Scientist: The target is ribonuclease BN from Clostridium acetobutylicum, possibly just one domain of it: MINFVGIGSAFNTALGNNSGVIKRETSMILIDCGGTVFDRLKKSGLLSDITTLHIIITHTHPDHVGSLGDLIFYCYYKLKVKPIIYFPENNVLMKLFSVVGVKENQYNLKTSMKNQVWDKNLGDYIIEFFPSSHTKSIPAFGFY

The starting nanobody, numbered sequentially along its chain, is: EVQLVESGGGLVQAGGSLRLSCVASGIPASELFIAWYRQPPGNERDWVATILGESTTYADSVKGRFTVSRDNAKNTLYLQMNSLEPEDTATYYCWDVLRDIWGQGTLVTVSS

Co-folded model of the target and the binder:
Amino acid sequence: MINFVGIGSAFNTALGNNSGVIKRETSMILIDCGGTVFDRLKKSGLLSDITTLHIIITHTHPDHVGSLGDLIFYCYYKLKVKPIIYFPENNVLMKLFSVVGVKENQYNLKTSMKNQVWDKNLGDYIIEFFPSSHTKSIPAFGFY
Amino acid sequence: EVQLVESGGGLVQAGGSLRLSCVASGIPASELFIAWYRQPPGNERDWVATILGESTTYADSVKGRFTVSRDNAKNTLYLQMNSLEPEDTATYYCWDVLRDIWGQGTLVTVSS
């Protein structure tokens, strides 16, 4: 279950069954990347102008990571964007990436249970993971 | 259950305008991630425009001529099409990107 706290109408947000997107300007948060998610995001044109991508992974079953490798390749080679991936365990994802040919220099993996994140367009927010594979994100809005 | 129903298609002369509607049910339109697609006769579906919240994005072929918008009170998304040309002739669909749900489409025919 993902709860959004402090998200106002200025944030462009949608939640699906096994995925979610939050976008503001050229910054985007993607929550899970199942087998059809990358293709649908690409076909929607949503990825065409991003400069920063945060990817929150809730667990590594195929319906949550099945197209993640394709997304990383597209971001790195086509968009020239190195995605920031949040998952509080590094063995499973790094093994998955190695098997499918995703190199460590093509992404930035954050493995902490709690992450304080600042983004130029999204502001300050906290990504906090809980045991048993549920993710709780608490967006915080900062003004300059 | 989310459902999308397009309407507003018809015959229009080149240079004319038409507004398509996509009525959503089962979810508030403010929460939808919607893309408009079109399928010219005998061809594959092509992306036209996308709306997510206040963010809109357009295919190069329609920039400056087409506008997407949303009316939350009517739970409806719109595609305003101006300066229409015969190559805009197609069946137009709205698509819920995250749920992979399509409407049934509405036919637009642009005659010269």

Colleague: Every structure here, and every rise, fall or tie in binding, is a computational estimate rather than a measurement.

Scientist: What does p.Val97Tyr in the nanobody's CDR3 do?

Colleague: Computed binding stays about level. Val97 lies against the target's Arg40 and Ser44, and its backbone hydrogen-bonds to Arg40. Tyrosine keeps Ser44 but exchanges Arg40 for Leu46 as the pose shifts. Gains and losses seem to cancel, and the starting design remains the reference.

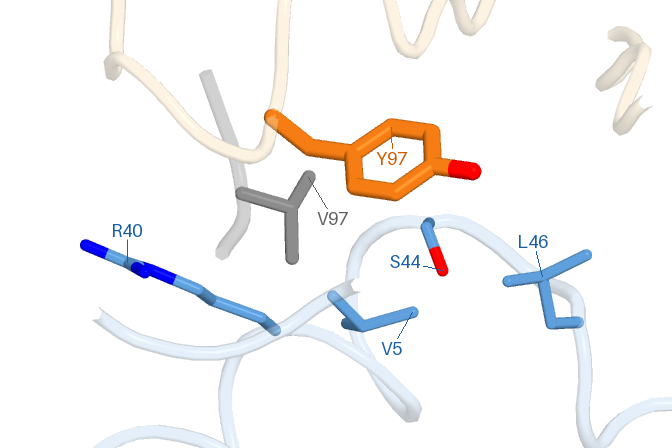
Close-up of p.Val97Tyr near target Arg40, Ser44 and Leu46, with the old side chain gray, the new one orange and target residues blue. The close-ups each come from a single predicted structure, whose polar contacts are dashed; some don't hold up in repeat predictions, and the text doesn't count them.

Scientist: And p.Ser55Thr, in CDR2?

Colleague: Computed binding goes up. Serine only grazes the target's Asn12 and Lys23, whereas threonine hydrogen-bonds to Asn12. Its extra methyl may help orient the hydroxyl. The nanobody's Thr50 and Thr57 also gain contact with target Leu46. This variant becomes the reference.

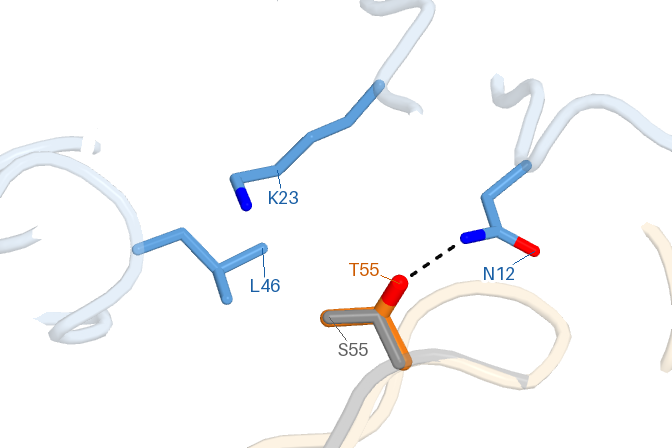
Position 55 with p.Ser55Thr, beside target Asn12, Lys23 and Leu46.

Scientist: How about a larger ring in CDR1, p.Phe33Trp?

Colleague: Computed binding hardly moves. Like phenylalanine, tryptophan covers the target's Leu41, Ser44 and Leu46, though it trades Val21 for Arg40. Meanwhile, the nanobody's Glu54 and Thr55 lose their hydrogen bonds to target Asn12. The extra bulk brings no net benefit, so Phe33 stays.

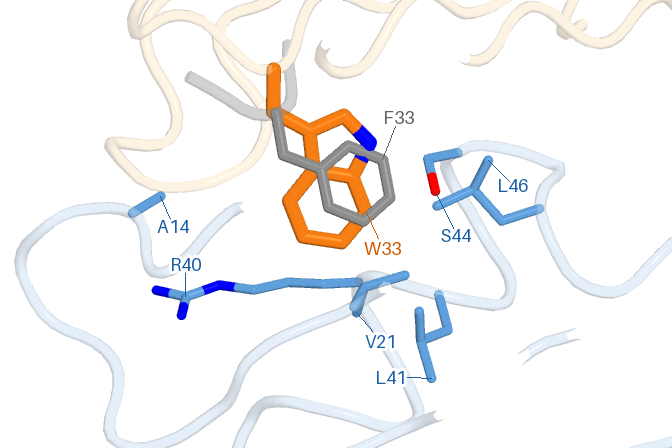
The p.Phe33Trp substitution among target Val21, Arg40, Leu41, Ser44 and Leu46.

Scientist: What if p.Phe33Leu is paired with p.Leu52Tyr in CDR2?

Colleague: Computed binding goes down sharply. In the reference, both positions touch the target's Leu46, and Leu52 also meets its Asn12 and Ala14. The variant has no reliable docking arrangement, so its contacts can't be read and neither substitution can be singled out. Both are dropped.

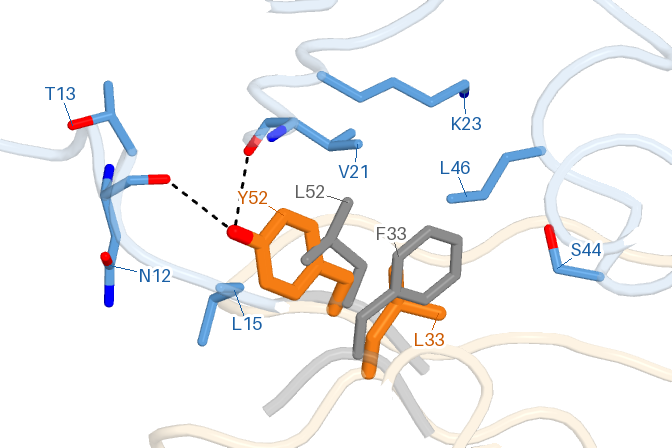
The p.Phe33Leu and p.Leu52Tyr pair, with target Asn12, Val21, Ser44 and Leu46.

Scientist: What comes of p.Thr57Val, also in CDR2?

Colleague: It sends computed binding up. Valine has threonine's shape, with a methyl replacing the hydroxyl. Its contact moves from the target's Leu46 to Lys23, whose long hydrocarbon stem plausibly suits a nonpolar neighbor. The nanobody's Thr55 now also rests against Lys23 and hydrogen-bonds to its backbone. The new reference carries Thr55 and Val57.

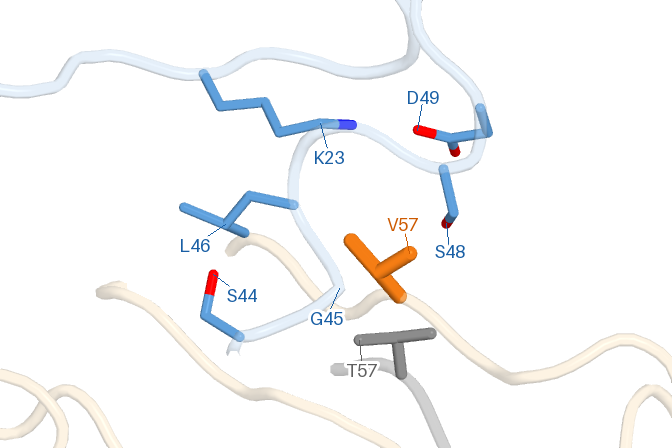
Position 57 with p.Thr57Val, near target Lys23, Leu46 and Asp49.

Scientist: Suppose p.Phe33His comes with p.Val97Ile?

Colleague: Computed binding goes down. The more polar histidine sits by the target's Asn12 and Ala14, leaving the Leu15, Ser44 and Leu46 that Phe33 covers in the reference. Isoleucine keeps Ser44 but loses Arg40, including the hydrogen bond. Either change could be responsible, and neither is kept.

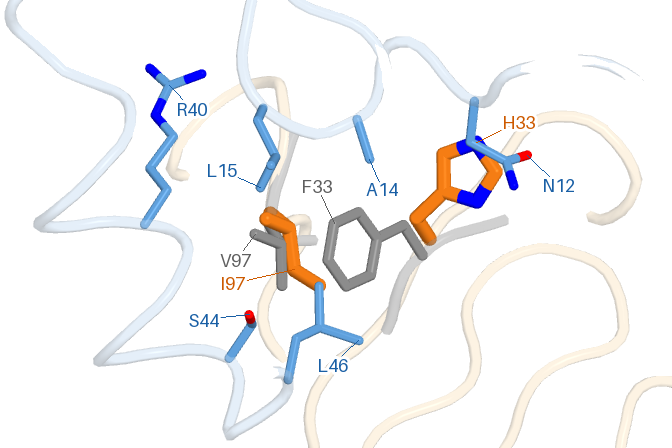
The p.Phe33His and p.Val97Ile pair, with target Asn12, Ala14, Arg40 and Ser44.

Scientist: And p.Val97Pro alone?

Colleague: Down goes computed binding here too. Proline preserves the backbone hydrogen bond to target Arg40 and the contact with Ser44, but no longer nestles against Arg40. That loss, or the constraint its ring puts on CDR3, may be the cost.

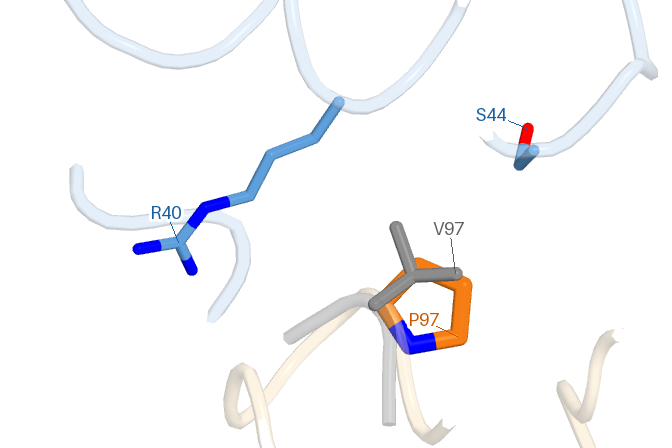
The p.Val97Pro substitution beside target Arg40 and Ser44.

Scientist: How does p.Val57Trp fare?

Colleague: Computed binding goes down a long way. Valine fits against the target's Lys23, while the tryptophan variant finds no dependable placement. The large ring may not fit along this edge of CDR2, though there are no trustworthy contacts to confirm that.

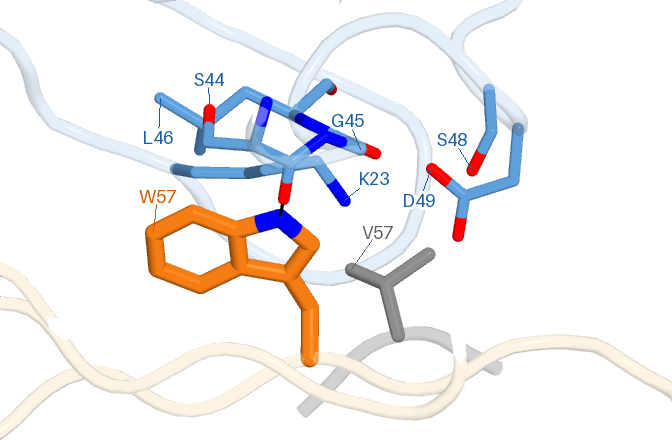
Position 57 with p.Val57Trp, near target Lys23, Gly45, Leu46 and Asp49.

Scientist: What about p.Asp100Glu, which keeps the charge in CDR3?

Colleague: It takes computed binding down. Aspartate just brushes the target's Arg40. The longer glutamate brings its negative charge near the target's Asp39, and the nanobody's Val97 and Leu98 both lose their backbone hydrogen bonds to Arg40. Repulsion probably unsettles the loop, and Asp100 stays.

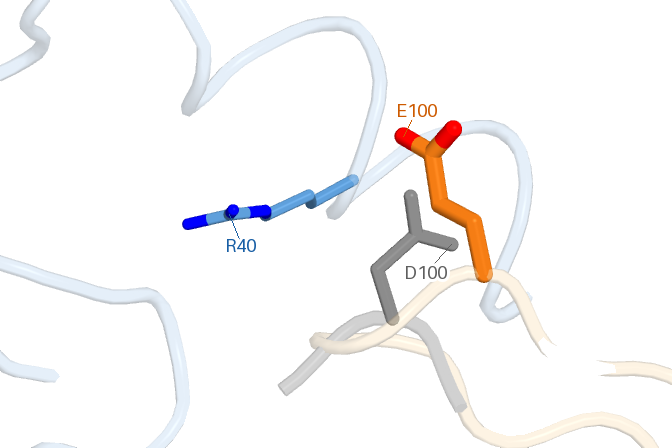
The p.Asp100Glu substitution next to target Arg40.

Scientist: What does p.Leu52Tyr do by itself?

Colleague: Computed binding goes down. Tyrosine keeps leucine's contact with target Val21 and adds a hydrogen bond to its backbone, but the nanobody's Val57 comes away from target Lys23. Accommodating the ring may cost more than the new bond returns. It could also account for part of the earlier drop alongside p.Phe33Leu.

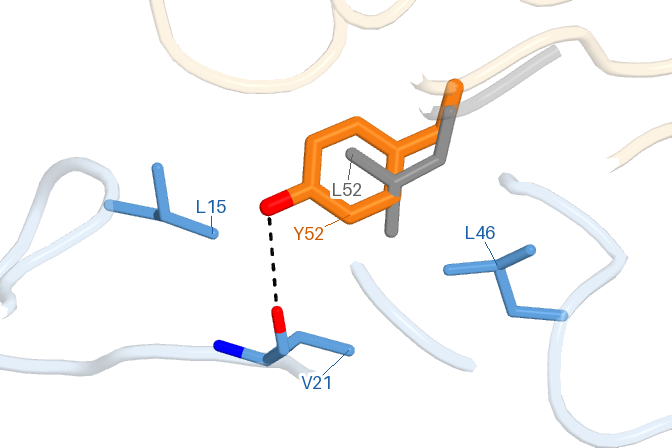
Position 52 with p.Leu52Tyr, near target Leu15, Val21 and Leu46.

Scientist: And p.Leu98Met with p.Arg99Lys, both in CDR3?

Colleague: Together they bring computed binding down. Methionine retains the backbone hydrogen bond to target Arg40 but gives up leucine's contacts with Ala14 and Leu15. Lysine, like the arginine it replaces, only skims Arg40. CDR2 also loosens its hold on target Lys23. The effects can't be separated, and the reference stands.

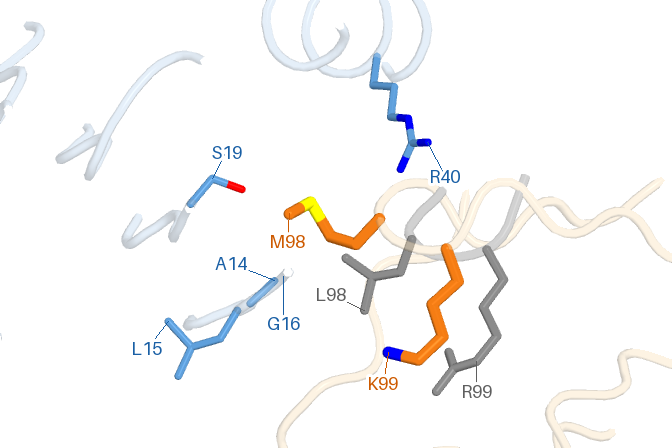
The p.Leu98Met and p.Arg99Lys pair, with target Ala14, Leu15 and Arg40.

Scientist: What if the CDR1 ring is removed with p.Phe33Ala?

Colleague: Computed binding is essentially unchanged. Phenylalanine's contacts with target Leu15, Ser44 and Leu46 give way to faint ones with Ala14 and Leu46, and CDR2 loses some hold on Lys23. However, the nanobody's Glu31 gains a backbone hydrogen bond with Leu15, and its Thr50 settles against Ser44 and Leu46. Neighbors apparently compensate for the ring. A tie leaves Phe33 in the reference.

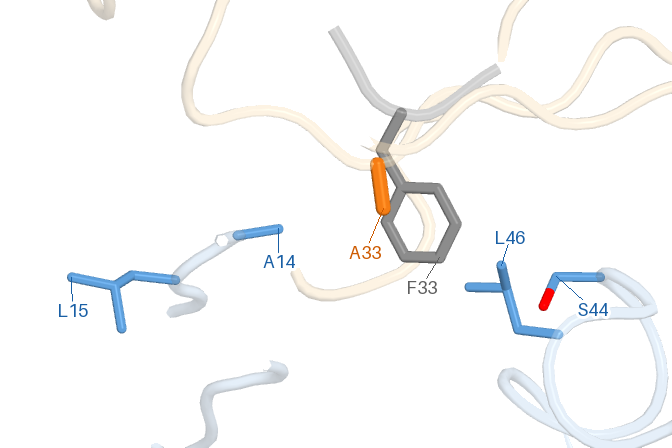
The p.Phe33Ala substitution near target Ala14, Leu15, Ser44 and Leu46.

Scientist: How about p.Thr50Pro in CDR2 with p.Leu98Phe?

Colleague: Computed binding goes down steeply, and no convincing complex emerges. Proline lacks the hydroxyl with which Thr50 can bond to the backbone of target Ser44, and it may distort the nanobody's strand. Phenylalanine could crowd the target's Ala14 and Leu15, where Leu98 sits. Both explanations are conjecture, and the pair is discarded.

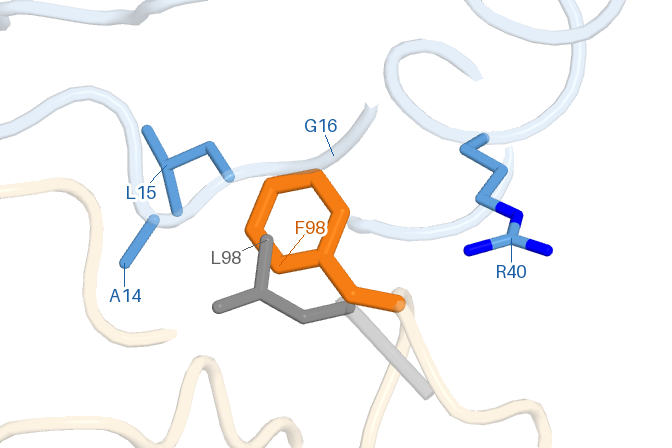
The p.Leu98Phe substitution near target Ala14, Leu15 and Arg40, with the variant superimposed on the reference's pose.

Scientist: What happens with p.Val57Tyr?

Colleague: Computed binding again goes far down. Valine's contact with target Lys23 gives way to a complex too uncertain to interpret. Since tryptophan behaves the same way, position 57 seems to need a compact side chain.

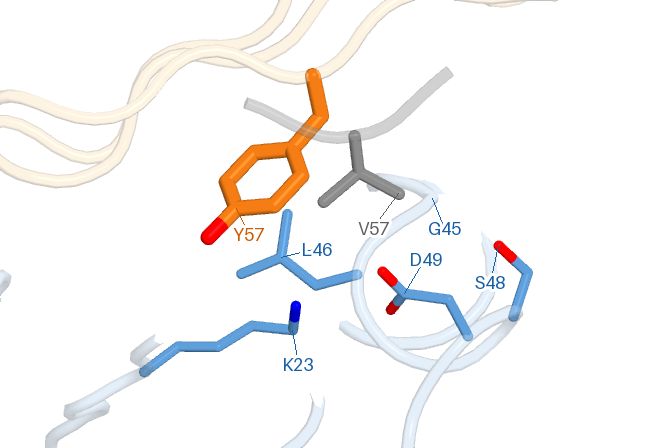
Position 57 with p.Val57Tyr, near target Lys23, Leu46 and Asp49.

Scientist: And a small polar residue, p.Val97Ser?

Colleague: That drives computed binding down heavily. The backbone hydrogen bond to target Arg40 survives, but valine's snug fit against Arg40 and Ser44 disappears. Tyrosine ties without that bond, so nonpolar contact with this target helix probably matters more than the bond alone.

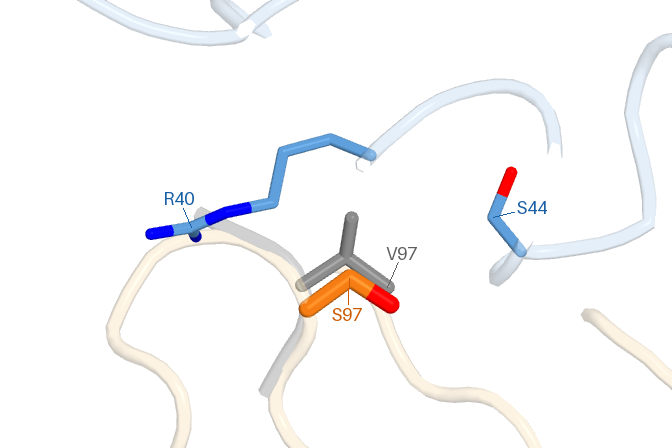
The p.Val97Ser substitution beside target Arg40 and Ser44.

Scientist: What does reversing a CDR1 charge with p.Glu31Lys do?

Colleague: Computed binding goes down. Neither residue touches the target consistently, so contacts don't explain it. Longer-range repulsion from the target's basic residues is one possibility. Glu31 stays.

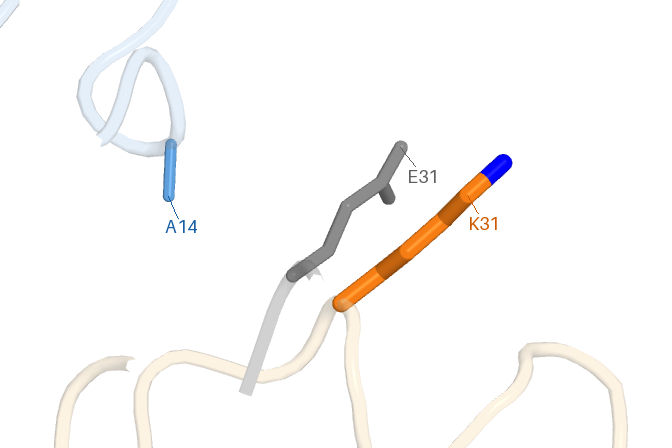
Position 31 with p.Glu31Lys, shown with target Ala14.

Scientist: What about p.Phe33Leu together with p.Leu98Ala?

Colleague: Computed binding goes up. Leu33 keeps the target's Leu46 and reaches Thr13, letting go of Leu15 and Ser44. Ala98 also releases Leu15, but retains Ala14 and the backbone hydrogen bond to Arg40. The nanobody's Thr50 gains target Leu46, while its Val57 loses Lys23. Smaller side chains may let the surfaces seat better, though neither substitution can take the credit alone. Both join the reference.

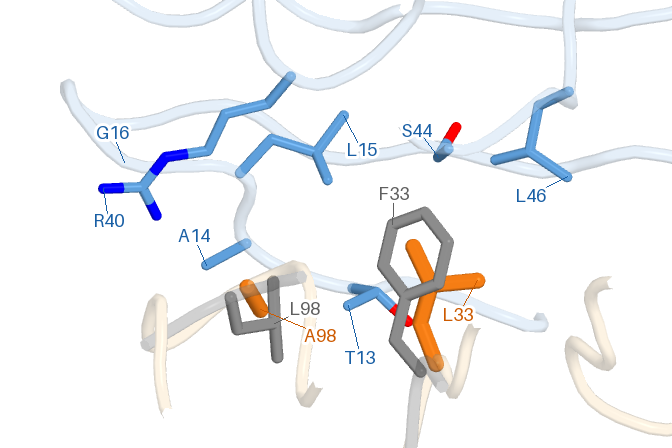
The p.Phe33Leu and p.Leu98Ala pair, with target Thr13, Ala14, Arg40 and Leu46.

Scientist: And p.Leu52Asn with p.Glu54Ser in CDR2?

Colleague: With these, computed binding goes down. Leu52 lightly touches several target residues, including the nonpolar Phe11, Val21 and Leu46, while asparagine makes a hydrogen bond to Thr13. Position 54 has no lasting contact either way. Losing nonpolar surface or a negative charge might outweigh the new bond. Neither substitution is kept.

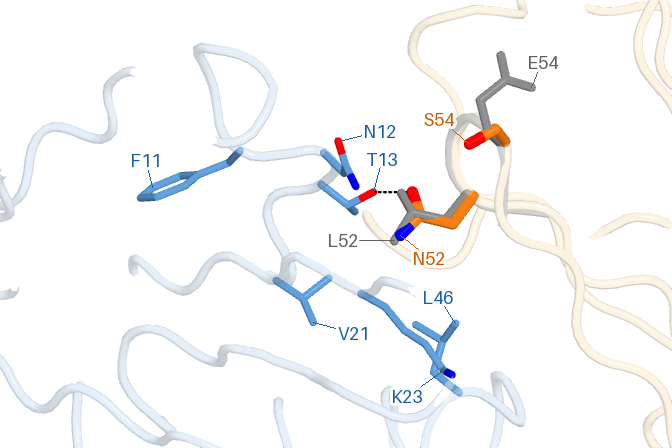
The p.Leu52Asn and p.Glu54Ser pair, with target Phe11, Thr13, Val21 and Leu46.

Scientist: Which design comes out best overall?

Colleague: The one with p.Phe33Leu, p.Ser55Thr, p.Thr57Val and p.Leu98Ala. Its computed binding is far above the start's, although the modelled interface is only moderately certain. Its sequence is: EVQLVESGGGLVQAGGSLRLSCVASGIPASELLIAWYRQPPGNERDWVATILGETTVYADSVKGRFTVSRDNAKNTLYLQMNSLEPEDTATYYCWDVARDIWGQGTLVTVSS

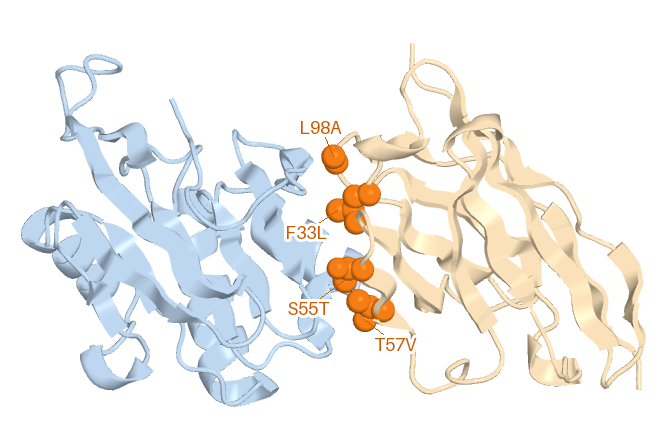
The whole final complex, with the target pale blue, the nanobody pale orange and side chains that differ from the start as orange spheres.

Scientist: So what does this target want from a binder?

Colleague: The predictions favor a close fit along the target's helical stretch from Arg40 to Leu46. The nanobody's framework Tyr37 hydrogen-bonds to the backbone of target Lys43, and its Trp47 and Thr50 to that of Ser44. In CDR3, Trp95 rests against target Lys43, Asp100 lies by Arg40, and the backbones of residues 97 and 98 bond to Arg40.

Around that core, they favor nonpolar valine at 97, threonine at 55 for the target's Lys23, compact valine at 57 and leucine at 52. Position 33 tolerates a range of sizes, with leucine doing best when paired with alanine at 98. They argue against large rings at 57, tyrosine at 52, serine or proline at 97, lysine at 31, and a longer acid at 100 that approaches the target's Asp39.